# A nanobody against a DUF2007 protein

## The starting interface

The starting design is a nanobody that lies across a mostly helical face of a DUF2007 domain-containing protein from Nitriliruptor sp. Every structure and outcome here reflects a model's prediction, not a laboratory measurement.

Target sequence: MLEQPEREQQRVVVIASDQAQADLLVAALQASGIPAAATITTVRLGHEWVQGHAVSVTATDEGLALALLRDLGAPPPPSTDDDPTRR

Starting nanobody: QVQLVESGGGSVQAGGSLRLSCAASGNTFSIVVMGWFRQAPGKEREGVAALNVRDGGTYYADSVKGRFTVSLDNAKNTVYLQMNSLKPEDTALYYCAALSSRPDDGSGKRTPSDYWGQGTQVTVSA

In silico complex, binder last:
């Protein structure tokens, strides 16, 4: 496969509770033919900032990824409405 | 609740073969994905292979493609990792893992359940 030379818009589709769950969720998406990655990010939980393990896919694959994750019982993705890069 | 028990690890010379097994028991009908991960000393854990048990889709890390095959025996609730043409770089602790759909238990949690075995050692000598 030719590498993707341009940046594609990444979409977070689930926040995993730890690295082990994130790795397994990435493997699940990949087994269904959906390239995925996990990164450590900081999310707000009540009054604290805590680390979360964001699993992301390209915008093109977002719908398929969400459908697979919904079948697994995964929570909806976090809102990006307050993301300062998305005015 | 799911329990995973790995077996089949051991020592082998480079070029050899091993087959790992991971037997699942308990609430196995909810399992959607099973996979193999490995961790070598001083390295981060990495995904090796995965299988979607509903449609048979598979994934392999680039480093093992063509040498490793993941498969499932539904009658035994057992996933296998056939490892051929083993290299010293394959030396690691190998973990079986499963991702299951979460039954509604009234807790309000909506995350999938992940289950991990204790690992089985694979050692490949030059």
């Amino acid at each position: 496969m030719l590498e993707q030379p341009e940046r594609e818009q990444q979409r977070v589709v689930v926040i995993a509770s730890d690295q082990a769950q994130a790795d397994l969720l990435v493997a699940a998406l990949q087994a269904s033919g959906i390239p995925a990655a996990a990164t450590i990010t900081t999310v707000r939980l009540g009054h604290e900032w805590v680390q979360g393990h964001a699993v992301s896919v390209t915008a093109t694959d977002e719908g398929l990824a969400l459908a697979l994750l919904r079948d697994l019982g995964a929570p909806p993705p976090p809102s990006t409405d307050d993301d300062p890069t998305r005015r | 609740q799911v329990q995973l028990v790995e077996s089949g690890g051991g020592s082998v010379q480079a070029g050899g073969s091993l087959r790992l097994s991971c037997a699942a028991s308990g609430n196995t009908f909810s399992i959607v994905v099973m996979g193999w991960f490995r961790q070598a000393p001083g390295k981060e854990r990495e995904g090796v292979a995965a299988l979607n048990v509903r449609d048979g889709g598979t994934y392999y890390a680039d480093s093992v493609k063509g040498r490793f095959t993941v498969s499932l025996d539904n009658a035994k609730n057992t996933v296998y990792l056939q490892m051929n043409s083993l290299k010293p770089e394959d030396t690691a602790l190998y973990y079986c893992a499963a991702l299951s759909s979460r039954p509604d238990d009234g807790s309000g949690k909506r995350t999938p359940s992940d289950y991990w075995g204790q690992g089985t050692q694979v050692t490949v000598s030059a």

Numbering is sequential along each chain, with no antibody scheme. The nanobody's F37, A97, L99 and W116 surround the target's L24, while its R45 forms a salt bridge with target D23. CDR1 meets the target's A28 and L72, CDR2 covers target A27 and Q30 to S32, and CDR3 stretches from target Q21 to P75. All substitutions are in the nanobody.

## CDR2 and CDR3 along the helices

Problem: What does G57L, in CDR2, do to the starting design?

Solution: It is predicted to impair binding. Glycine only grazes the target's A31, and leucine adds just a faint touch on target S32. Meanwhile, nanobody L99 loses contact with target L72, so the extra bulk may disturb the fit.

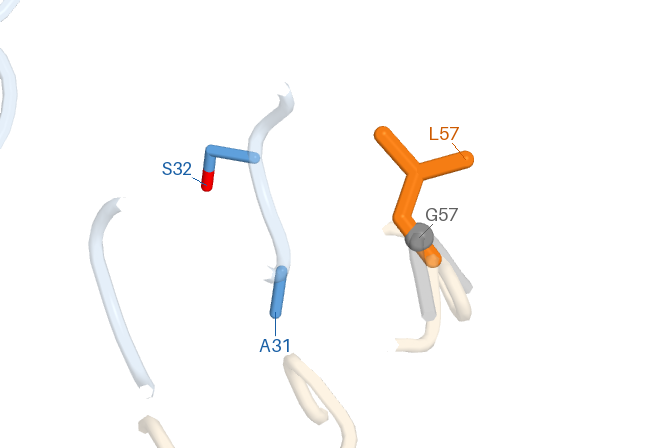
G57L is shown near target A31 and S32, with the old residue in gray, the new in orange and target residues in blue. The close-ups each come from a single predicted structure, whose polar contacts are dashed; only those that persist from model to model count as bonds in the text.

Problem: How do L99E and S100I fare together in CDR3?

Solution: Predicted affinity is far lower, and the model cannot place the nanobody reliably. In the current lead, L99 nestles against the target's L24, L25 and L72, whereas S100 skims target L72. Burying a charge among leucines is a plausible cause, though neither substitution is isolated.

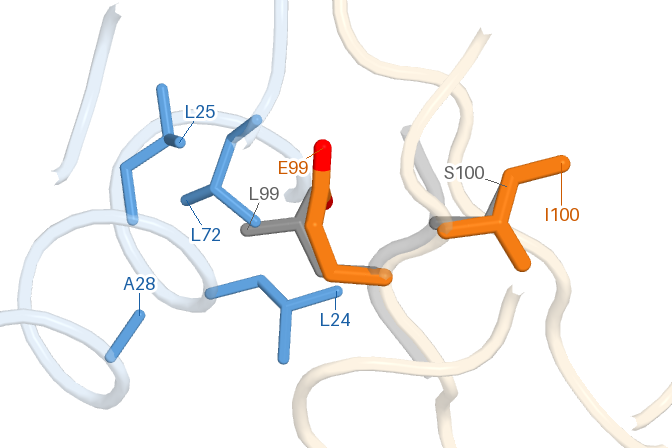
L99E and S100I appear with target L24, L25, A28 and L72.

Problem: What follows from the conservative CDR3 pair L99I and D114E?

Solution: The pair is expected to reduce affinity. Isoleucine keeps leucine's partners, but the longer glutamate loses the hydrogen bond to target Q21 while staying near the like-charged target D18. Nanobody S101 also leaves target L72, and R110 gains target G73. The lost bond may account for part of the decline.

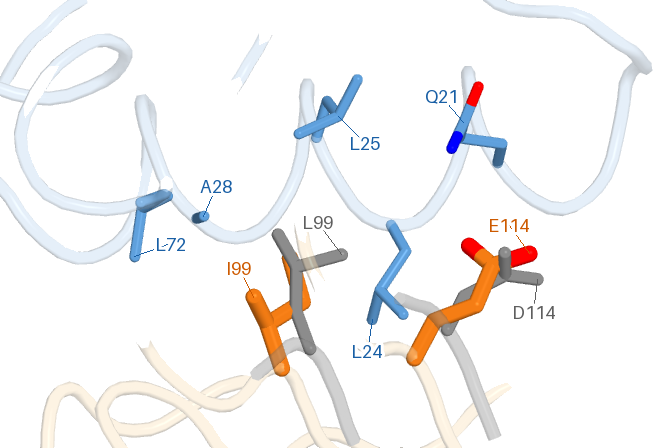
L99I and D114E appear with target Q21, L24, L25, A28 and L72.

Problem: Does T58K, in CDR2, change the prediction?

Solution: Predicted affinity is essentially unchanged, and the current lead stays. Both side chains merely brush the target's Q30 and A31, suggesting a peripheral position. Nanobody D114 no longer sits close to target D18, without evident benefit.

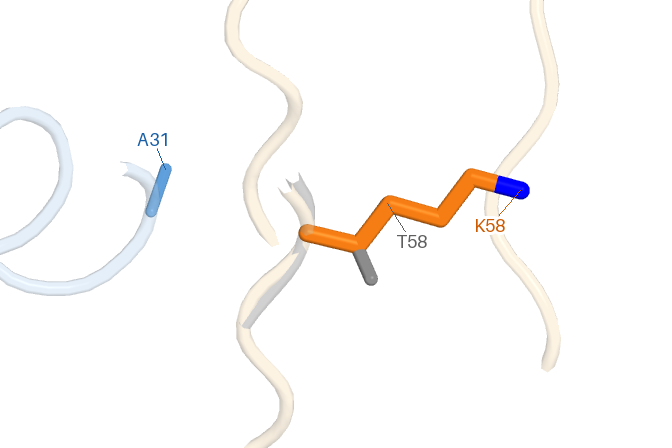
T58K is drawn beside target A31.

Problem: What happens when G57L is combined with L99V in CDR3?

Solution: The nanobody is much less likely to bind, by the model, and has no dependable placement. G57L alone costs less, which implicates L99V or the combination. Valine may be too short to span the target's L24, L25 and L72.

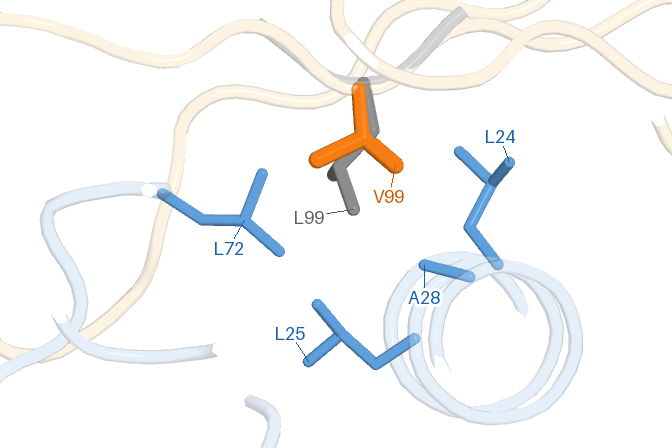
L99V is drawn with target L24, L25, A28 and L72.

## The base of CDR3

Problem: How does the design respond to D114V, near the end of CDR3?

Solution: This step is predicted to destabilize the complex severely, leaving its arrangement uncertain. Valine removes the charge near target D18, but its side chain cannot hydrogen-bond to target Q21. Aspartate's polar contact seems to outweigh any repulsion.

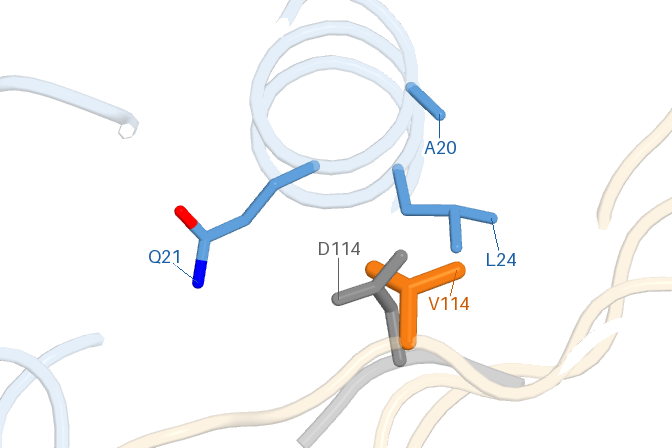
D114V appears with target A20, Q21 and L24.

Problem: What about D114P at the same position?

Solution: Proline is predicted to impair binding, though less than valine. It gives up the hydrogen bond and only grazes the target's Q21 and L24. Nanobody T111 now rests against target Q21, perhaps compensating partly, while L99 loses target L72.

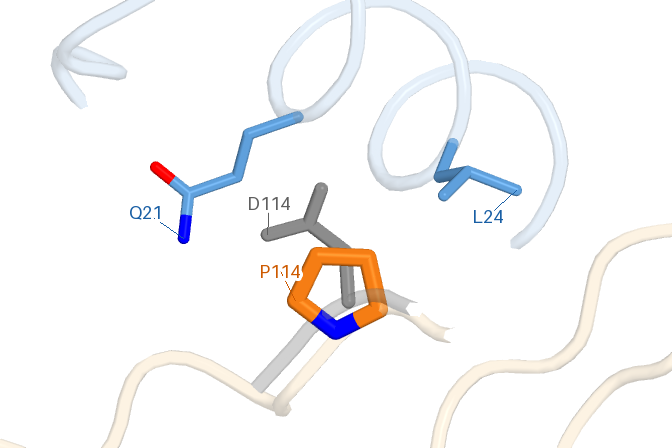
D114P appears with target Q21 and L24.

Problem: What is the effect of A97H with T111V, both in CDR3?

Solution: They are expected to reduce affinity sharply, and no convincing complex emerges. In the current lead, A97 sits against target L24 and T111 against target P75. Histidine may crowd alanine's small space, although T111V could contribute.

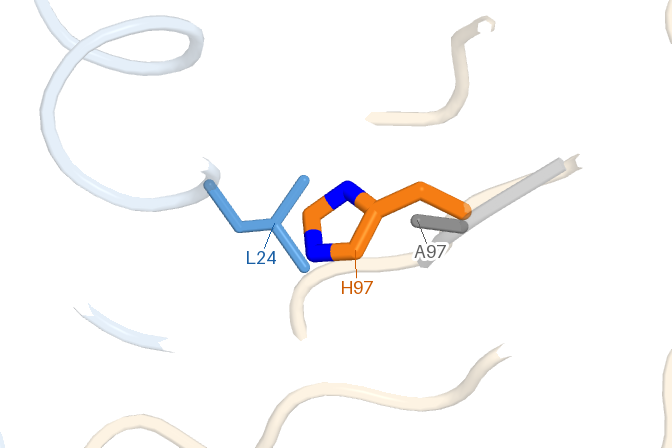
A97H is shown by target L24, with the variant laid onto the earlier design's pose.

Problem: How does A97G fare by itself?

Solution: Predicted binding stays about level, so the starting design remains the current lead. Removing the methyl group leaves only slight contact with target L24. That methyl appears dispensable, consistent with a site that suits small residues.

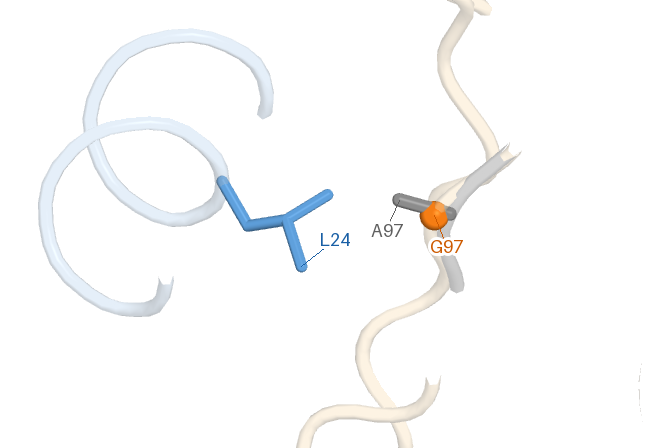
A97G is shown by target L24.

## The loops around the helical face

Problem: What comes of N52Y in CDR2 with L99G in CDR3?

Solution: By the model, binding is far less likely, with no trustworthy pose. A bulky ring replaces the asparagine that hydrogen-bonds to target S32, and glycine removes the side chain contacting the target's leucines. Either could be responsible.

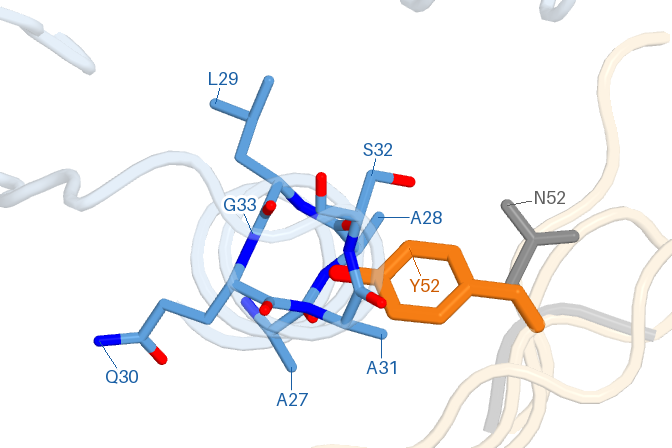
N52Y is shown along target A27 to G33, with the variant laid onto the earlier design's pose.

Problem: What do R102V and P112V do in CDR3?

Solution: They are predicted to improve binding, and both enter the current lead. Position 102 gives up its faint touch on target L72. V112 keeps proline's contacts with target L72 and A74, but loses the backbone hydrogen bond to target Q21.

Nanobody S101 gains a hydrogen bond to the backbone of target L72. Elsewhere, R45, Y59 and L99 lose their packing against the target's A20, A31 and L25, respectively. Replacing the rigid proline may let the loop settle differently, but the credit cannot be divided.

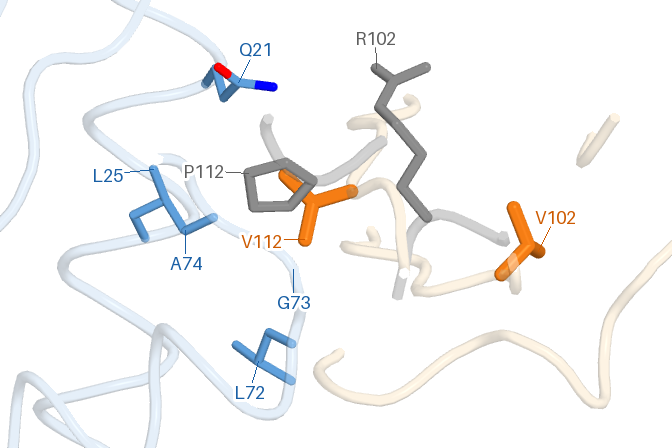
P112V and R102V appear with target Q21, L25, L72, G73 and A74.

Problem: How do V33D in CDR1 and Y115W in CDR3 affect this design?

Solution: Predicted affinity drops steeply, and the nanobody's position becomes uncertain. V33 lies against target A28, a nonpolar surface that probably suits a charge poorly. Y115 only skims target L24, but the larger tryptophan may also interfere.

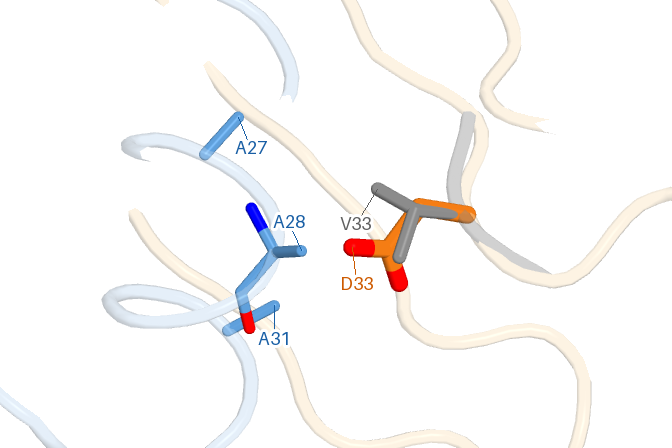
V33D is shown with target A27, A28 and A31, the variant laid onto the earlier design's pose.

Problem: What results from R54H in CDR2 with L99I in CDR3?

Solution: The pair is predicted to impair binding badly, with no reliable docking. R54 has no persistent target contact, while L99 rests on target L24. Isoleucine's branching may fit less well, but the contacts do not explain so large a loss.

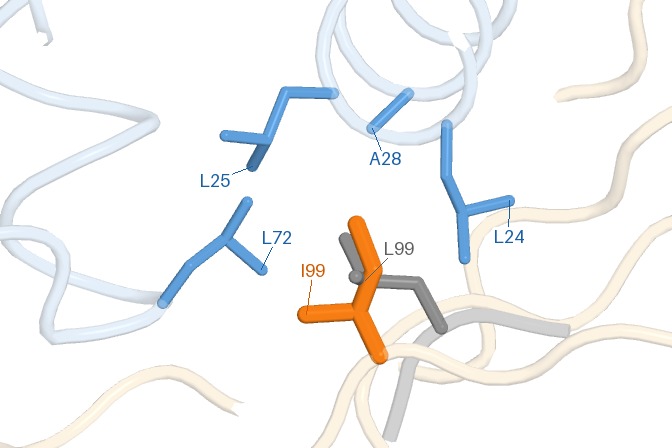
L99I appears with target L24, L25, A28 and L72.

Problem: How does N52P in CDR2 combine with A98S in CDR3?

Solution: Together they are predicted to destabilize the complex greatly. Proline trades the hydrogen bond to target S32 for contact with target A28, and position 98 loses its light touch on target L24. The pose shifts: nanobody L99 gains target Q21 and L25, but S101 and V112 let go of target L72. Losing these anchors probably outweighs the gains.

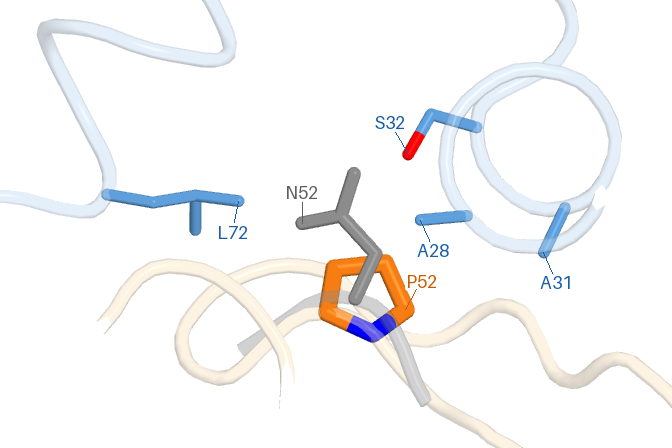
N52P appears with target A28, A31, S32 and L72, the old binder laid onto the new pose.

Problem: What happens with G57Y in CDR2 and D114M in CDR3?

Solution: Expected affinity is much lower, and the model settles on no clear arrangement. Tyrosine adds bulk near target A31, and methionine replaces the short, polar aspartate beside target Q21 and L24. Both echo earlier losses at these positions, so both may contribute.

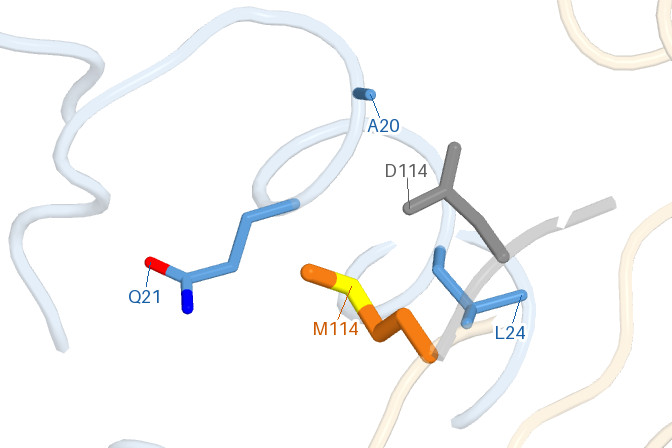
D114M appears with target A20, Q21 and L24.

## Contacts with target A28 and L72

Problem: What does V33T do in CDR1?

Solution: It is expected to enhance affinity and joins the current lead. Threonine, uncharged and shaped like valine, stays against target A28. Nanobody N52 gains contact with target A31, and L99 regains target L25. The hydroxyl shows no hydrogen bond to the target, so the benefit may come from subtly better seating.

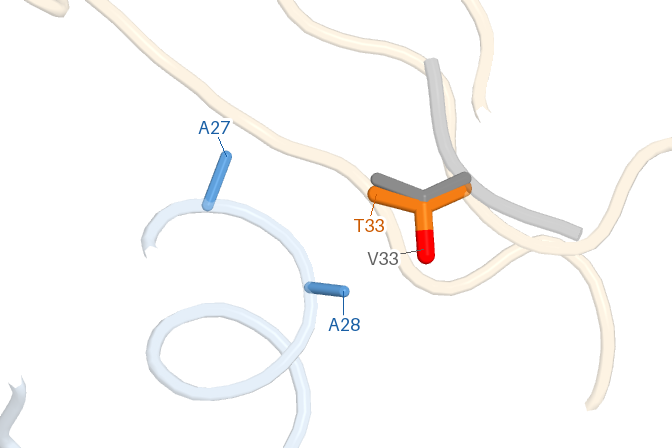
V33T appears with target A27 and A28.

Problem: How do T111H and V112I fare in CDR3?

Solution: They are predicted to stabilize the complex, and both are kept. Histidine, like threonine, only brushes the target's L72 and G73. Isoleucine retains target L72 and A74 and also reaches target L25, while nanobody R45 regains target A20. Fuller hydrophobic packing is a likely explanation, though V112I is not tested alone.

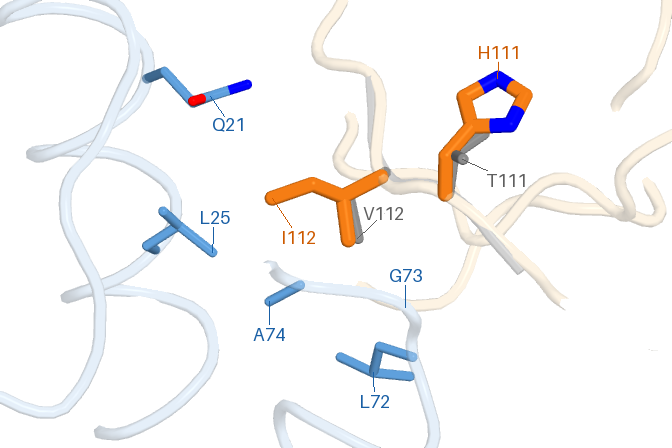
V112I and T111H appear with target Q21, L25, L72, G73 and A74.

## What the target wants

The best design carries V33T, R102V, T111H and P112I. Its modelled interface is confident, and its predicted affinity is far higher than at the start.

Final nanobody: QVQLVESGGGSVQAGGSLRLSCAASGNTFSIVTMGWFRQAPGKEREGVAALNVRDGGTYYADSVKGRFTVSLDNAKNTVYLQMNSLKPEDTALYYCAALSSVPDDGSGKRHISDYWGQGTQVTVSA

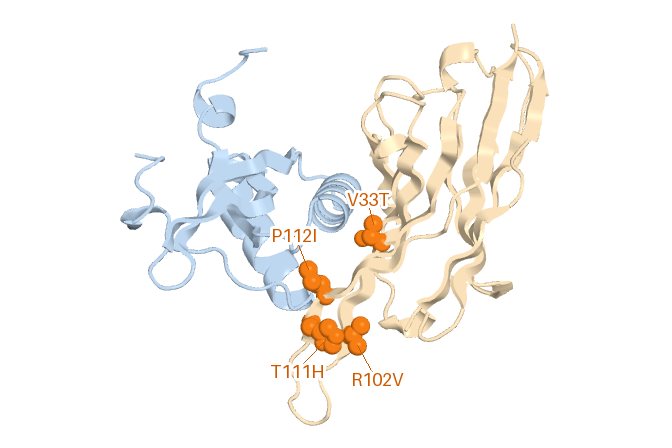
The final complex shows the target in pale blue, the nanobody in pale orange and the changed side chains as orange spheres.

The predictions favor hydrophobic cover for the target's L24, L25 and L72, supplied by nanobody V32, F37, L99 and I112. Every variant replacing L99 fares worse, although each carries a second substitution. They also favor a small residue at nanobody position 97 and an uncharged threonine at 33, facing target A28.

Around this core, the favored polar contacts join nanobody N52 to target S32, D114 to target Q21, and S101 to the backbone of target L72. The salt bridge from R45 to target D23 persists, but no step tests it.

The predictions argue against bulk at nanobody position 57 and against replacing D114 just to escape target D18. More tentatively, they disfavor charges at 33 or 99, a large residue at 97, and losing the asparagine at 52.